# Pairing with a strand edge on a Roadblock/LAMTOR2 domain

An exposed β-strand offers a binder backbone hydrogen bonds, but water satisfies those groups too, so the neighboring side chains must make the exchange worthwhile. On this Roadblock/LAMTOR2 domain-containing protein, that means dealing with a hydrophobic patch bordered by charged residues. The binder is a 64-residue miniprotein. All structures here are models, and every effect on binding is a prediction drawn from them rather than a measurement.

Target sequence: MVAKNEFDPLIKKIGKLNKKIRFIAIIHKNGKILKSEMRDEVPSLLKTKNEEKFCQDVTARRKMREEFDKSLGKVRFVNVERENISQIVMYAKTKSLFITVEPEISITDKTKIISQIKKLTVNLK

Starting binder: QPLFALAGPNEVEASVKDGSDREYEIQVVEVFILYFEYKREKHGLSEKEEKELAALKERLKELQ

The two are predicted to dock like this:
Amino acid sequence: MVAKNEFDPLIKKIGKLNKKIRFIAIIHKNGKILKSEMRDEVPSLLKTKNEEKFCQDVTARRKMREEFDKSLGKVRFVNVERENISQIVMYAKTKSLFITVEPEISITDKTKIISQIKKLTVNLK
Amino acid sequence: QPLFALAGPNEVEASVKDGSDREYEIQVVEVFILYFEYKREKHGLSEKEEKELAALKERLKELQ
């Protein structure tokens, strides 16, 4: 028996969008991980200690980007291409959504994932 | 036209406007098209990247 988490339905829906999605985290703007899920067993990067550090880095980068909001507008999504993984970050009012995908995913599939997540998170604050 | 910024050669930050789902998807696709066209101009694109850019342009036609 697993305790309910209000984000479980959202994470499940996001994970079903594409088979190449590896990891999903919902992170409060204070840096706390509210919920995360890994699709398959993965390298140490996704173990609890490394996961927390990675999510804290996501929060720190959001704060840096927000310094320019008045001049440039708010950042809606970030896409990072890495050699072994691809990263997508999307921002809601008080929460950040962090997703990793396999690097061989097509860019067209990424655009669909980003658009579908925006639909799924319309009420996420 | 959507706004984007390069934080590095492999990173895109986008400031797209909210709107209908279709309008949002158009802007997302346009951001990636602009990114690849900028990359082509400055560094050139691999054969795979050219195929990705062509697919994005076809997707944009479908959405419009």

The binder's second strand pairs with the target's Arg76–Glu81 strand, while its two helices rest against the target helix spanning Ile107–Lys119. The starting design is the first lead. Target residues are always identified as such, and all others belong to the binder.

## 1. Asn10Phe/Glu13Tyr/Ala55Tyr

Asn10 lies against target Glu81 and pairs with its backbone. On the strand, Glu13 forms a salt bridge with target Arg65 and touches Val78, while Ala55, on the second helix, grazes target Thr108.

Computed binding goes down sharply, and the mutant cannot be placed reliably. Lost charge pairing or crowding by the new rings could be responsible.

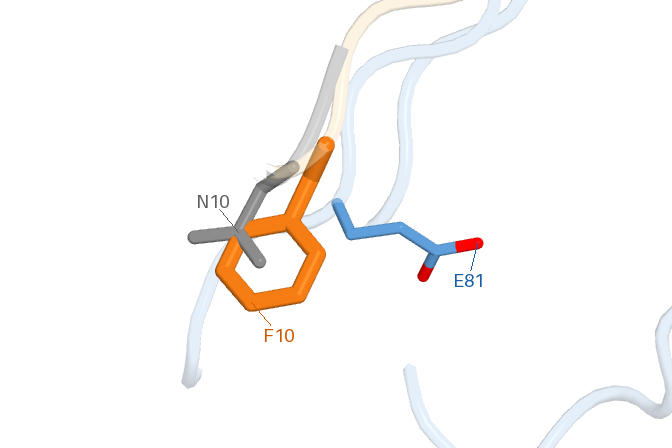
Asn10Phe beside target Glu81, with the old side chain in gray, the new one in orange and target residues in blue. Each close-up shows one of several predicted models, with close polar atoms joined by dashes; some don't hold up in repeat predictions, and the text doesn't count them.

## 2. Pro2Ser/Ala14Gly/His43Gln

Pro2 and His43 have no stable target partners. Ala14 pairs with the backbone of target Arg76 and Phe77 and touches the Phe77 ring.

The set is predicted to be harmless, and the lead stays. Gly14 gives up the ring contact but keeps the backbone bonds, suggesting that the methyl group is dispensable.

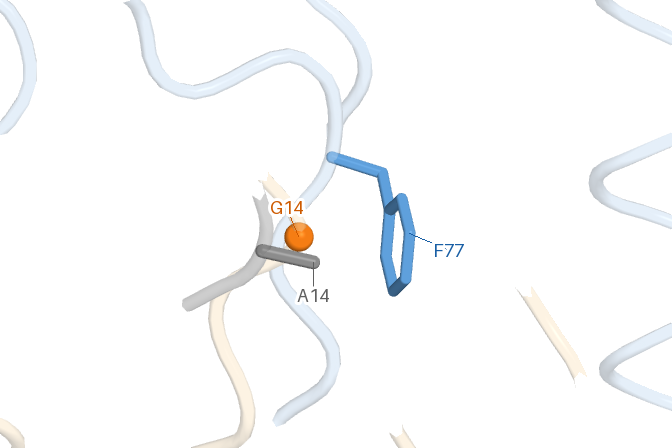
Ala14Gly next to target Phe77.

## 3. Ala5Lys/Lys51Arg/Glu52Asp

Ala5 and Lys51 make no steady contact. Glu52, on the second helix, lies against target Ser106 and Ile107 and hydrogen-bonds to the Ile107 backbone.

This mutant is predicted to bind more tightly and becomes the current lead, with all three replacements carried forward. Asp52 keeps only the packing on target Ile107, and Lys5 and Arg51 find no partner. Val12 now touches target Asn79 and Glu13 reaches target Val75, so the strand may sit better, but the contacts do not clearly explain the gain.

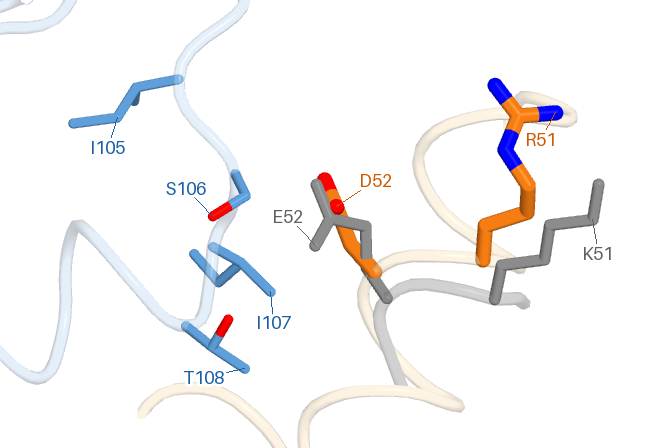
Glu52Asp and Lys51Arg near target Ile105, Ser106, Ile107 and Thr108.

## 4. Val28Ser/Tyr35Ile/Leu56Asn

Val28, on the first helix, nestles among target Phe77, Thr111 and Ile114. Leu56 covers target Ile107, and Tyr35 has no regular partner.

The combination is expected to hurt badly, and no dependable complex emerges. Small polar side chains at 28 and 56 are probably poor covers for a hydrophobic surface.

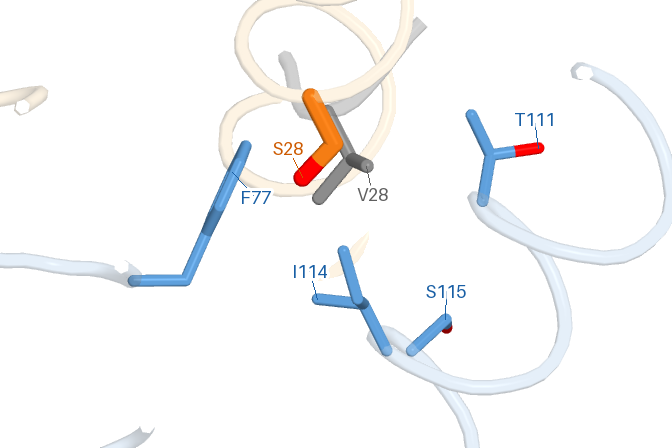
Val28Ser among target Phe77, Thr111, Ile114 and Ser115.

## 5. Glu13Lys/Tyr24Phe/Lys48Leu

Glu13 pairs with target Arg65 and touches Val75 and Val78. Tyr24, on the first helix, lies across target Ile114, Ser115 and Lys118, and Lys48 touches target Glu104.

Much weaker binding is predicted. Phe24 retains its neighbors and adds target Met90, but Lys13 and Leu48 disengage, and backbone pairing with target Asn79 and Glu81 is lost. Placing a positive charge beside the target's arginine plausibly loosens the strand.

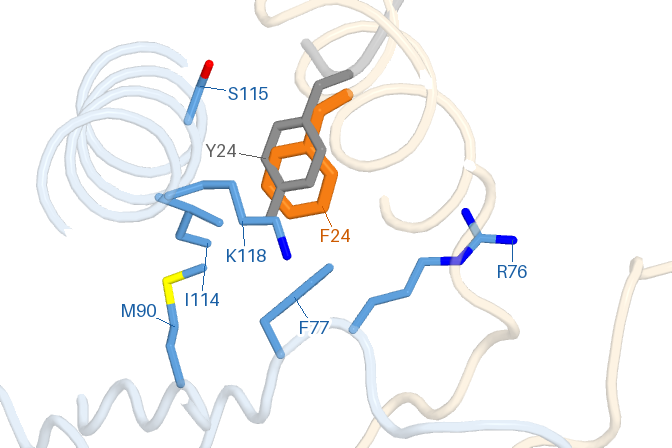
Tyr24Phe with target Arg76, Phe77, Met90, Ile114, Ser115 and Lys118.

## 6. Glu11Asp/Glu13Ala/Asp18Ser

Glu11 shares target Arg65 with Glu13 and lies over target Val78 and Val80. Asp18, in the loop after the strand, only brushes target Arg76 and Lys118.

These replacements are predicted to be very harmful. None of the new residues holds a contact, and backbone bonds to target Glu81 and Phe77 disappear. Aspartate preserves the charge at 11 but may lack the reach, and it is also a poorer strand former.

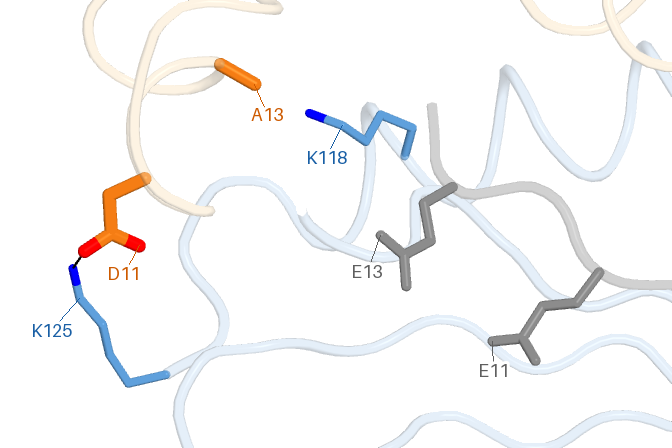
Glu13Ala and Glu11Asp, with the earlier binder superimposed on the mutant's model and target Lys118 and Lys125 drawn.

## 7. Glu11Asp/Val12Thr/Val28Glu

Glu11 bridges to target Arg65, Val12 pairs with and leans on target Asn79, and Val28 sits between target Phe77, Thr111 and Ile114.

Computed binding falls steeply, with no trustworthy placement of the binder. Burying a carboxylate at 28 should be costly, although the shortened acid at 11 may contribute too.

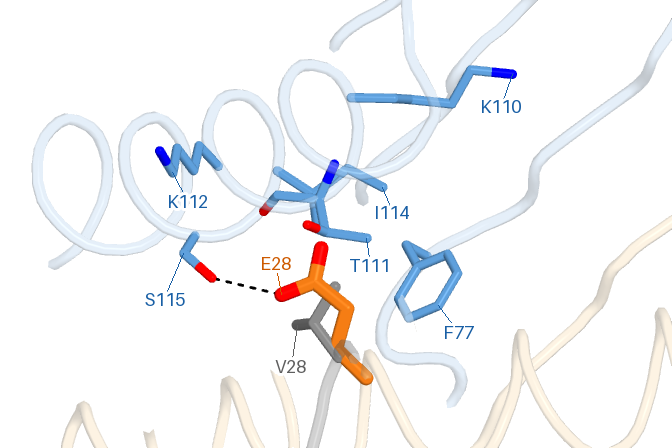
Val28Glu with target Phe77, Lys110, Thr111, Lys112, Ile114 and Ser115.

## 8. Tyr24His/Val31Ala/Arg59His

Tyr24 spans target Ile114, Ser115 and Lys118, and Val31 touches target Phe77. Arg59, on the second helix, sits near the like charge of target Lys112.

The mutant is predicted to bind far more weakly. His24 reaches only target Lys118, Ala31 still meets Phe77, and His59 touches target Thr108. Thinner hydrophobic coverage seems to outweigh any relief from repulsion.

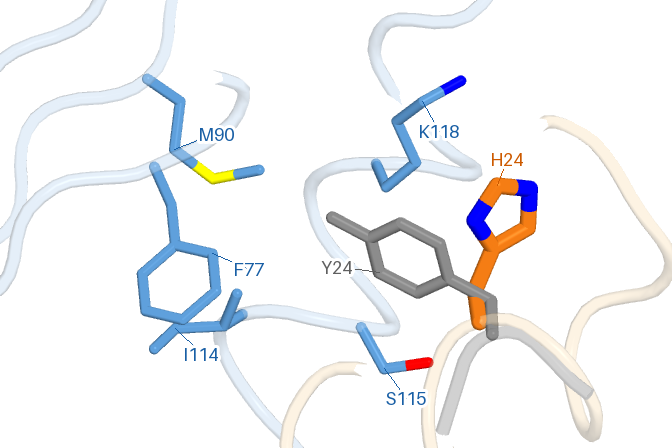
Tyr24His near target Phe77, Met90, Ile114, Ser115 and Lys118.

## 9. Asn10Val/Tyr24Asp/Val28Ile

Asn10 pairs with target Glu81, while Tyr24 and Val28 together cover target Ile114 and its surroundings.

A large drop in computed binding follows. Val10 keeps the pairing, and Ile28 keeps its contacts and adds target Ser115. Asp24 forms a salt bridge with target Lys118 but leaves Ile114 and Ser115. An exposed ion pair is probably a poor exchange for a ring's packing.

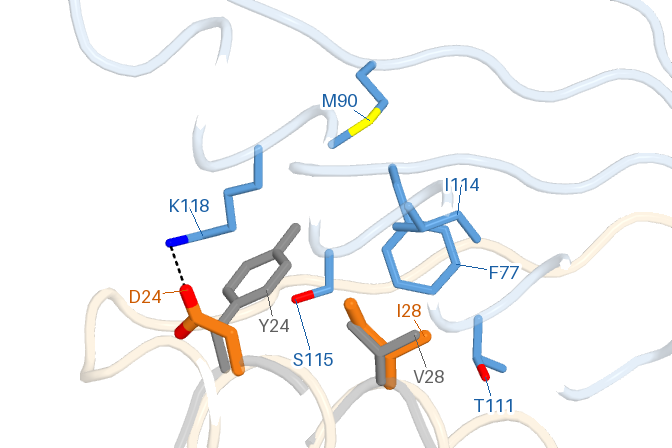
Val28Ile and Tyr24Asp facing target Phe77, Met90, Thr111, Ile114, Ser115 and Lys118.

## 10. Glu11Phe/Asp21Ser/Asp52Glu

Glu11 engages target Arg65, Val78 and Val80. Asp21, early in the first helix, touches target Lys119, and Asp52 rests on target Ile107.

The changes are expected to hurt severely, and the binder's position becomes uncertain. Glu52 was compatible with docking in the starting design, so suspicion falls more on the acids removed at 11 and 21.

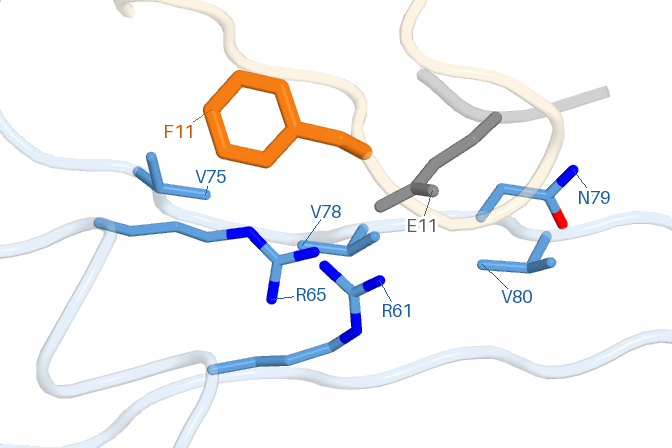
Glu11Phe, with the mutant overlaid on the earlier design's position, near target Arg61, Arg65, Val75, Val78, Asn79 and Val80.

## 11. Asn10Lys/Asp18Ser/Asp21Ser

Asn10 pairs with target Glu81, Asp18 skims target Arg76 and Lys118, and Asp21 meets target Lys119.

Predicted binding is much weaker, and the binder shifts. Ser21 hydrogen-bonds to target Ser115, but Lys10 and Ser18 have no steady partner. The Glu11 salt bridge and the pairing with target Asn79 also go. Each replacement makes the binder more positive, which may suit this basic surface poorly.

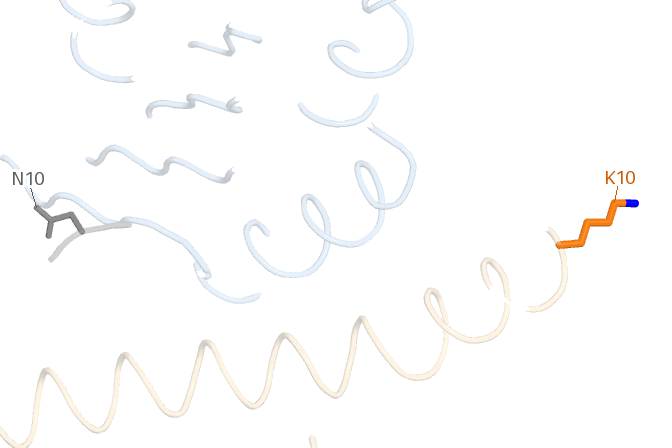
Asn10Lys, with the earlier binder superimposed on the mutant's model and no target residue near enough to draw.

## 12. Ala14Lys/Glu25Leu/Leu56Ile

Ala14 sits on the paired strand against target Phe77. Glu25 touches target Ser115, and Leu56 touches target Ile107.

This set is predicted to be strongly harmful, leaving no credible docked arrangement. Lysine may be hard to accommodate beside the target's aromatic ring, but there are no contacts to confirm that.

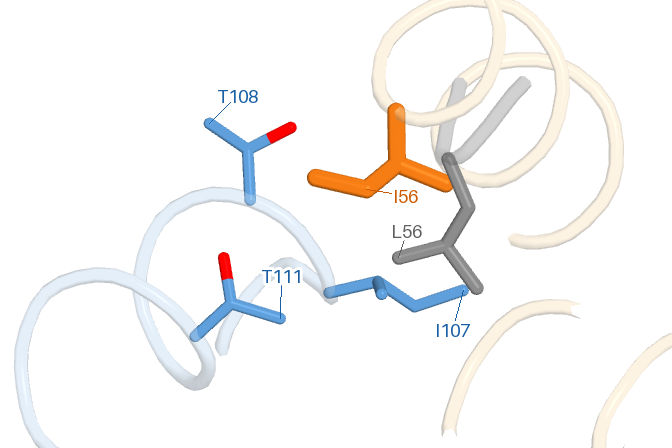
Leu56Ile beside target Ile107, Thr108 and Thr111.

## 13. Glu11Thr/Val12Ile/Ala14Phe

All three sit on the pairing strand: Glu11 against target Arg65, Val78 and Val80, Val12 against Asn79, and Ala14 against Arg76 and Phe77.

Computed binding goes down a long way. The backbone bonds at 12 and 14 survive and Phe14 touches target Phe77, but Ile12 no longer leans on Asn79 and Thr11 retains only Val80. The missing salt bridge is a likely cost, and intact pairing appears insufficient to offset it.

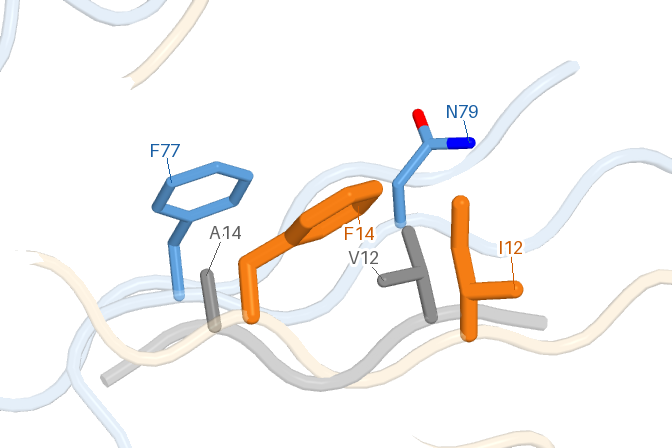
Ala14Phe and Val12Ile alongside target Phe77 and Asn79.

## 14. Glu13Tyr/Asp21Trp/Lys48Met

Glu13 bridges to target Arg65, Asp21 touches target Lys119, and Lys48 touches target Glu104.

The mutant is expected to bind much more weakly and, like the earlier one carrying Tyr13, has no convincing docked model. Each replacement removes a charge that faced an opposite one, so the cost may be shared.

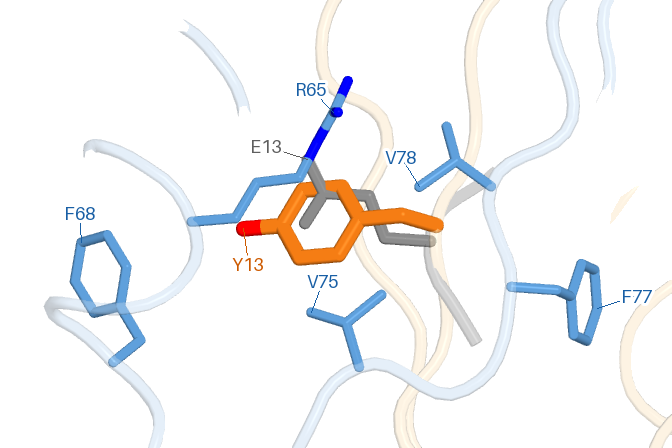
Glu13Tyr near target Arg65, Phe68, Val75, Phe77 and Val78.

## 15. Glu11Gly/Tyr24Trp/Glu25Tyr

Glu11 holds target Arg65 and covers Val78 and Val80. Tyr24 lies on target Ile114, Ser115 and Lys118, with Glu25 also touching Ser115.

The predicted harm is large. Trp24 trades target Ile114 for Met90, and Tyr25 adds a hydrogen bond to target Thr111. Gly11 only skims target Asn79 and Val80. The helix's new contacts apparently cannot compensate for a strand that has lost a salt bridge and gained flexibility.

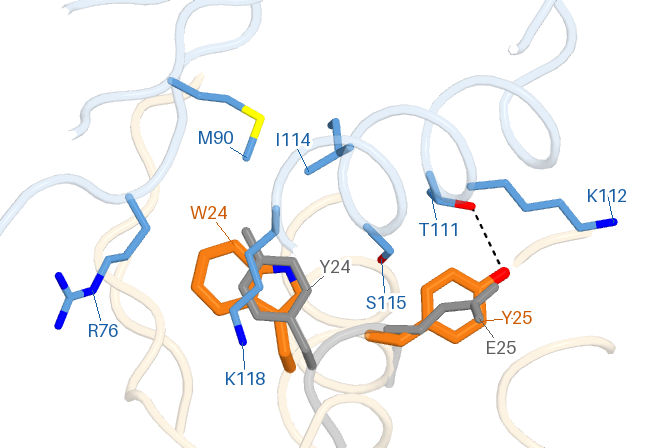
Tyr24Trp and Glu25Tyr with target Arg76, Met90, Thr111, Lys112, Ile114, Ser115 and Lys118.

## 16. Glu13Met/Glu25Pro/Phe36Ile

Glu13 contacts target Arg65, Val75 and Val78. On the first helix, Glu25 meets target Ser115 and Phe36 meets target Ile107.

Computed binding goes down, though less than with the other replacements at 13. All three new residues keep their packing partners, but Met13 cannot form the salt bridge. Its long chain may preserve part of glutamate's role, while proline could separately strain the helix.

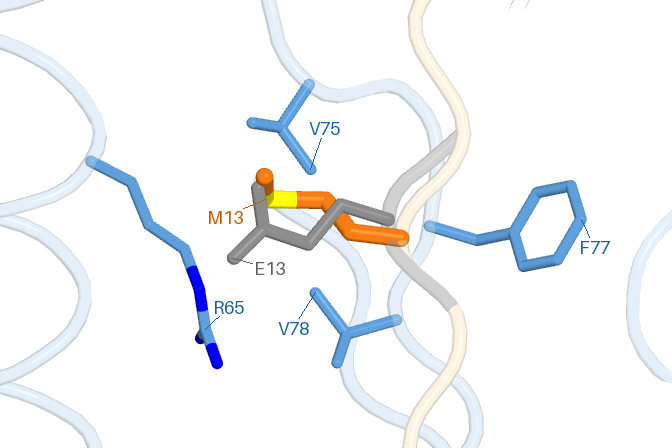
Glu13Met against target Arg65, Val75, Phe77 and Val78.

## 17. Ala14Gly/Ser15Arg/Tyr35Phe

Ala14 pairs with the target strand and touches its Phe77. Ser15, just beyond the binder's strand, hydrogen-bonds to the backbone of target Lys74. Tyr35 has no steady partner.

The combination is predicted to be helpful, and it becomes the current lead. Arg15 forms a salt bridge with target Asp69, hydrogen-bonds to the backbone of target Arg65 and Gly73, and lies along the target's Leu72–Val75 stretch. Nearby, Asp18 pairs with target Arg76 and the Gly19 backbone bonds to target Lys118. Gly14 keeps its pairing and Phe35 stays out of contact. Since the earlier Gly14 mutant brought no predicted gain, arginine is the likeliest contributor.

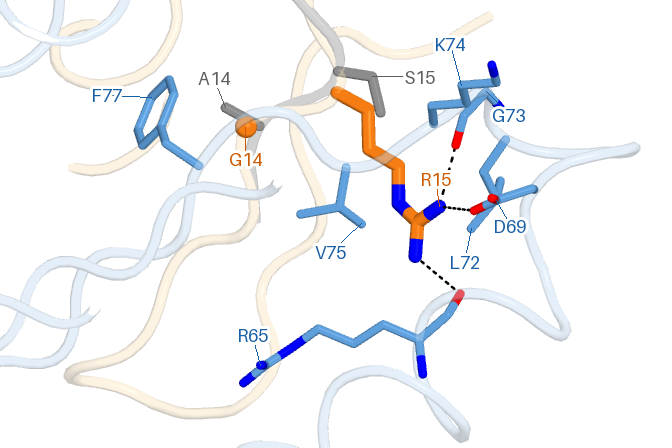
Ser15Arg and Ala14Gly with target Arg65, Asp69, Leu72, Gly73, Lys74, Val75 and Phe77.

## 18. Pro2Val/Arg15Ser/Asp21Ser

Pro2 makes no lasting contact. Arg15 reaches target Asp69 and the adjoining loop, and in the current lead Asp21 forms a salt bridge with target Lys119.

Weaker binding is predicted. Ser15 returns to the backbone of target Lys74, Ser21 turns to target Ser115, and backbone bonds from Val16 and Gly19 are lost. Either missing salt bridge could contribute.

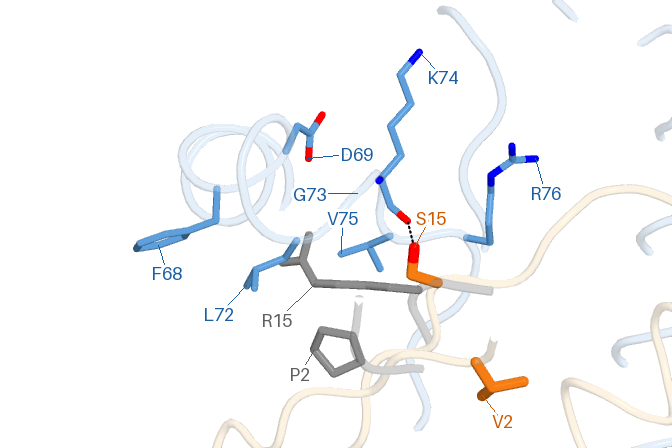
Arg15Ser and Pro2Val with target Phe68, Asp69 and Leu72 through Arg76.

## 19. Leu3His/Arg15Ser/Lys17Ser

Leu3 and Lys17 are loop residues without steady partners, whereas Arg15 engages target Asp69 and Leu72–Val75.

Computed binding again goes down. His3 just grazes target Leu72, Ser17 makes no stable contact, and Ser15 holds only the target's Lys74 backbone. With Asp21 retained, this strengthens the case for Arg15 without fully isolating it.

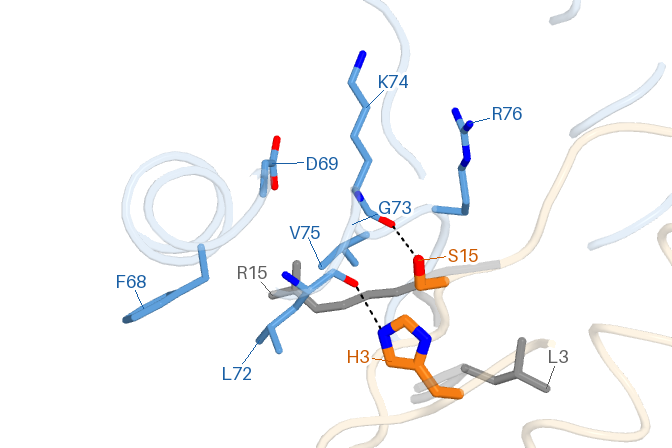
Arg15Ser and Leu3His with target Phe68, Asp69 and Leu72 through Arg76.

## What this target wants from a binder

The best design is mutant 17, carrying Ala5Lys/Ala14Gly/Ser15Arg/Tyr35Phe/Lys51Arg/Glu52Asp. It is predicted to bind far more tightly than the start, through a confidently modeled interface.

Final binder: QPLFKLAGPNEVEGRVKDGSDREYEIQVVEVFILFFEYKREKHGLSEKEERDLAALKERLKELQ

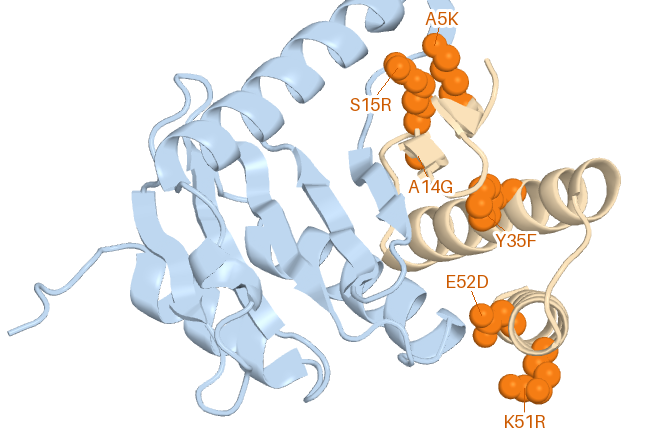
The final complex, with the target in pale blue, the binder in pale orange and side chains that differ from the start as orange spheres.

Because the replacements came in groups, preferences at single positions are inferences. The predictions favor a strand that pairs with target Arg76–Glu81 through binder positions 10, 12 and 14, with glycine or alanine at 14. They favor glutamates at 11 and 13, long enough to lie over the target's valines and reach its Arg65, with Glu11 also meeting target Arg61 in the final model. Arginine suits position 15, where it can reach target Asp69 and the neighboring backbone, and aspartates at 18 and 21 complement target Arg76 and Lys119.

On the helices, the models favor hydrophobic cover for target Phe77, Ile107, Thr111 and Ile114, supplied by Tyr24, Val28, Val29, Val31, Phe32, Phe36 and Leu56. Of these, Val29 and Phe32 were never varied, so their role rests on contacts alone.

The predictions argue against shortening, neutralizing or reversing the strand's glutamates, placing small polar or acidic residues on the hydrophobic face, and adding bulky rings at the expense of charge pairs.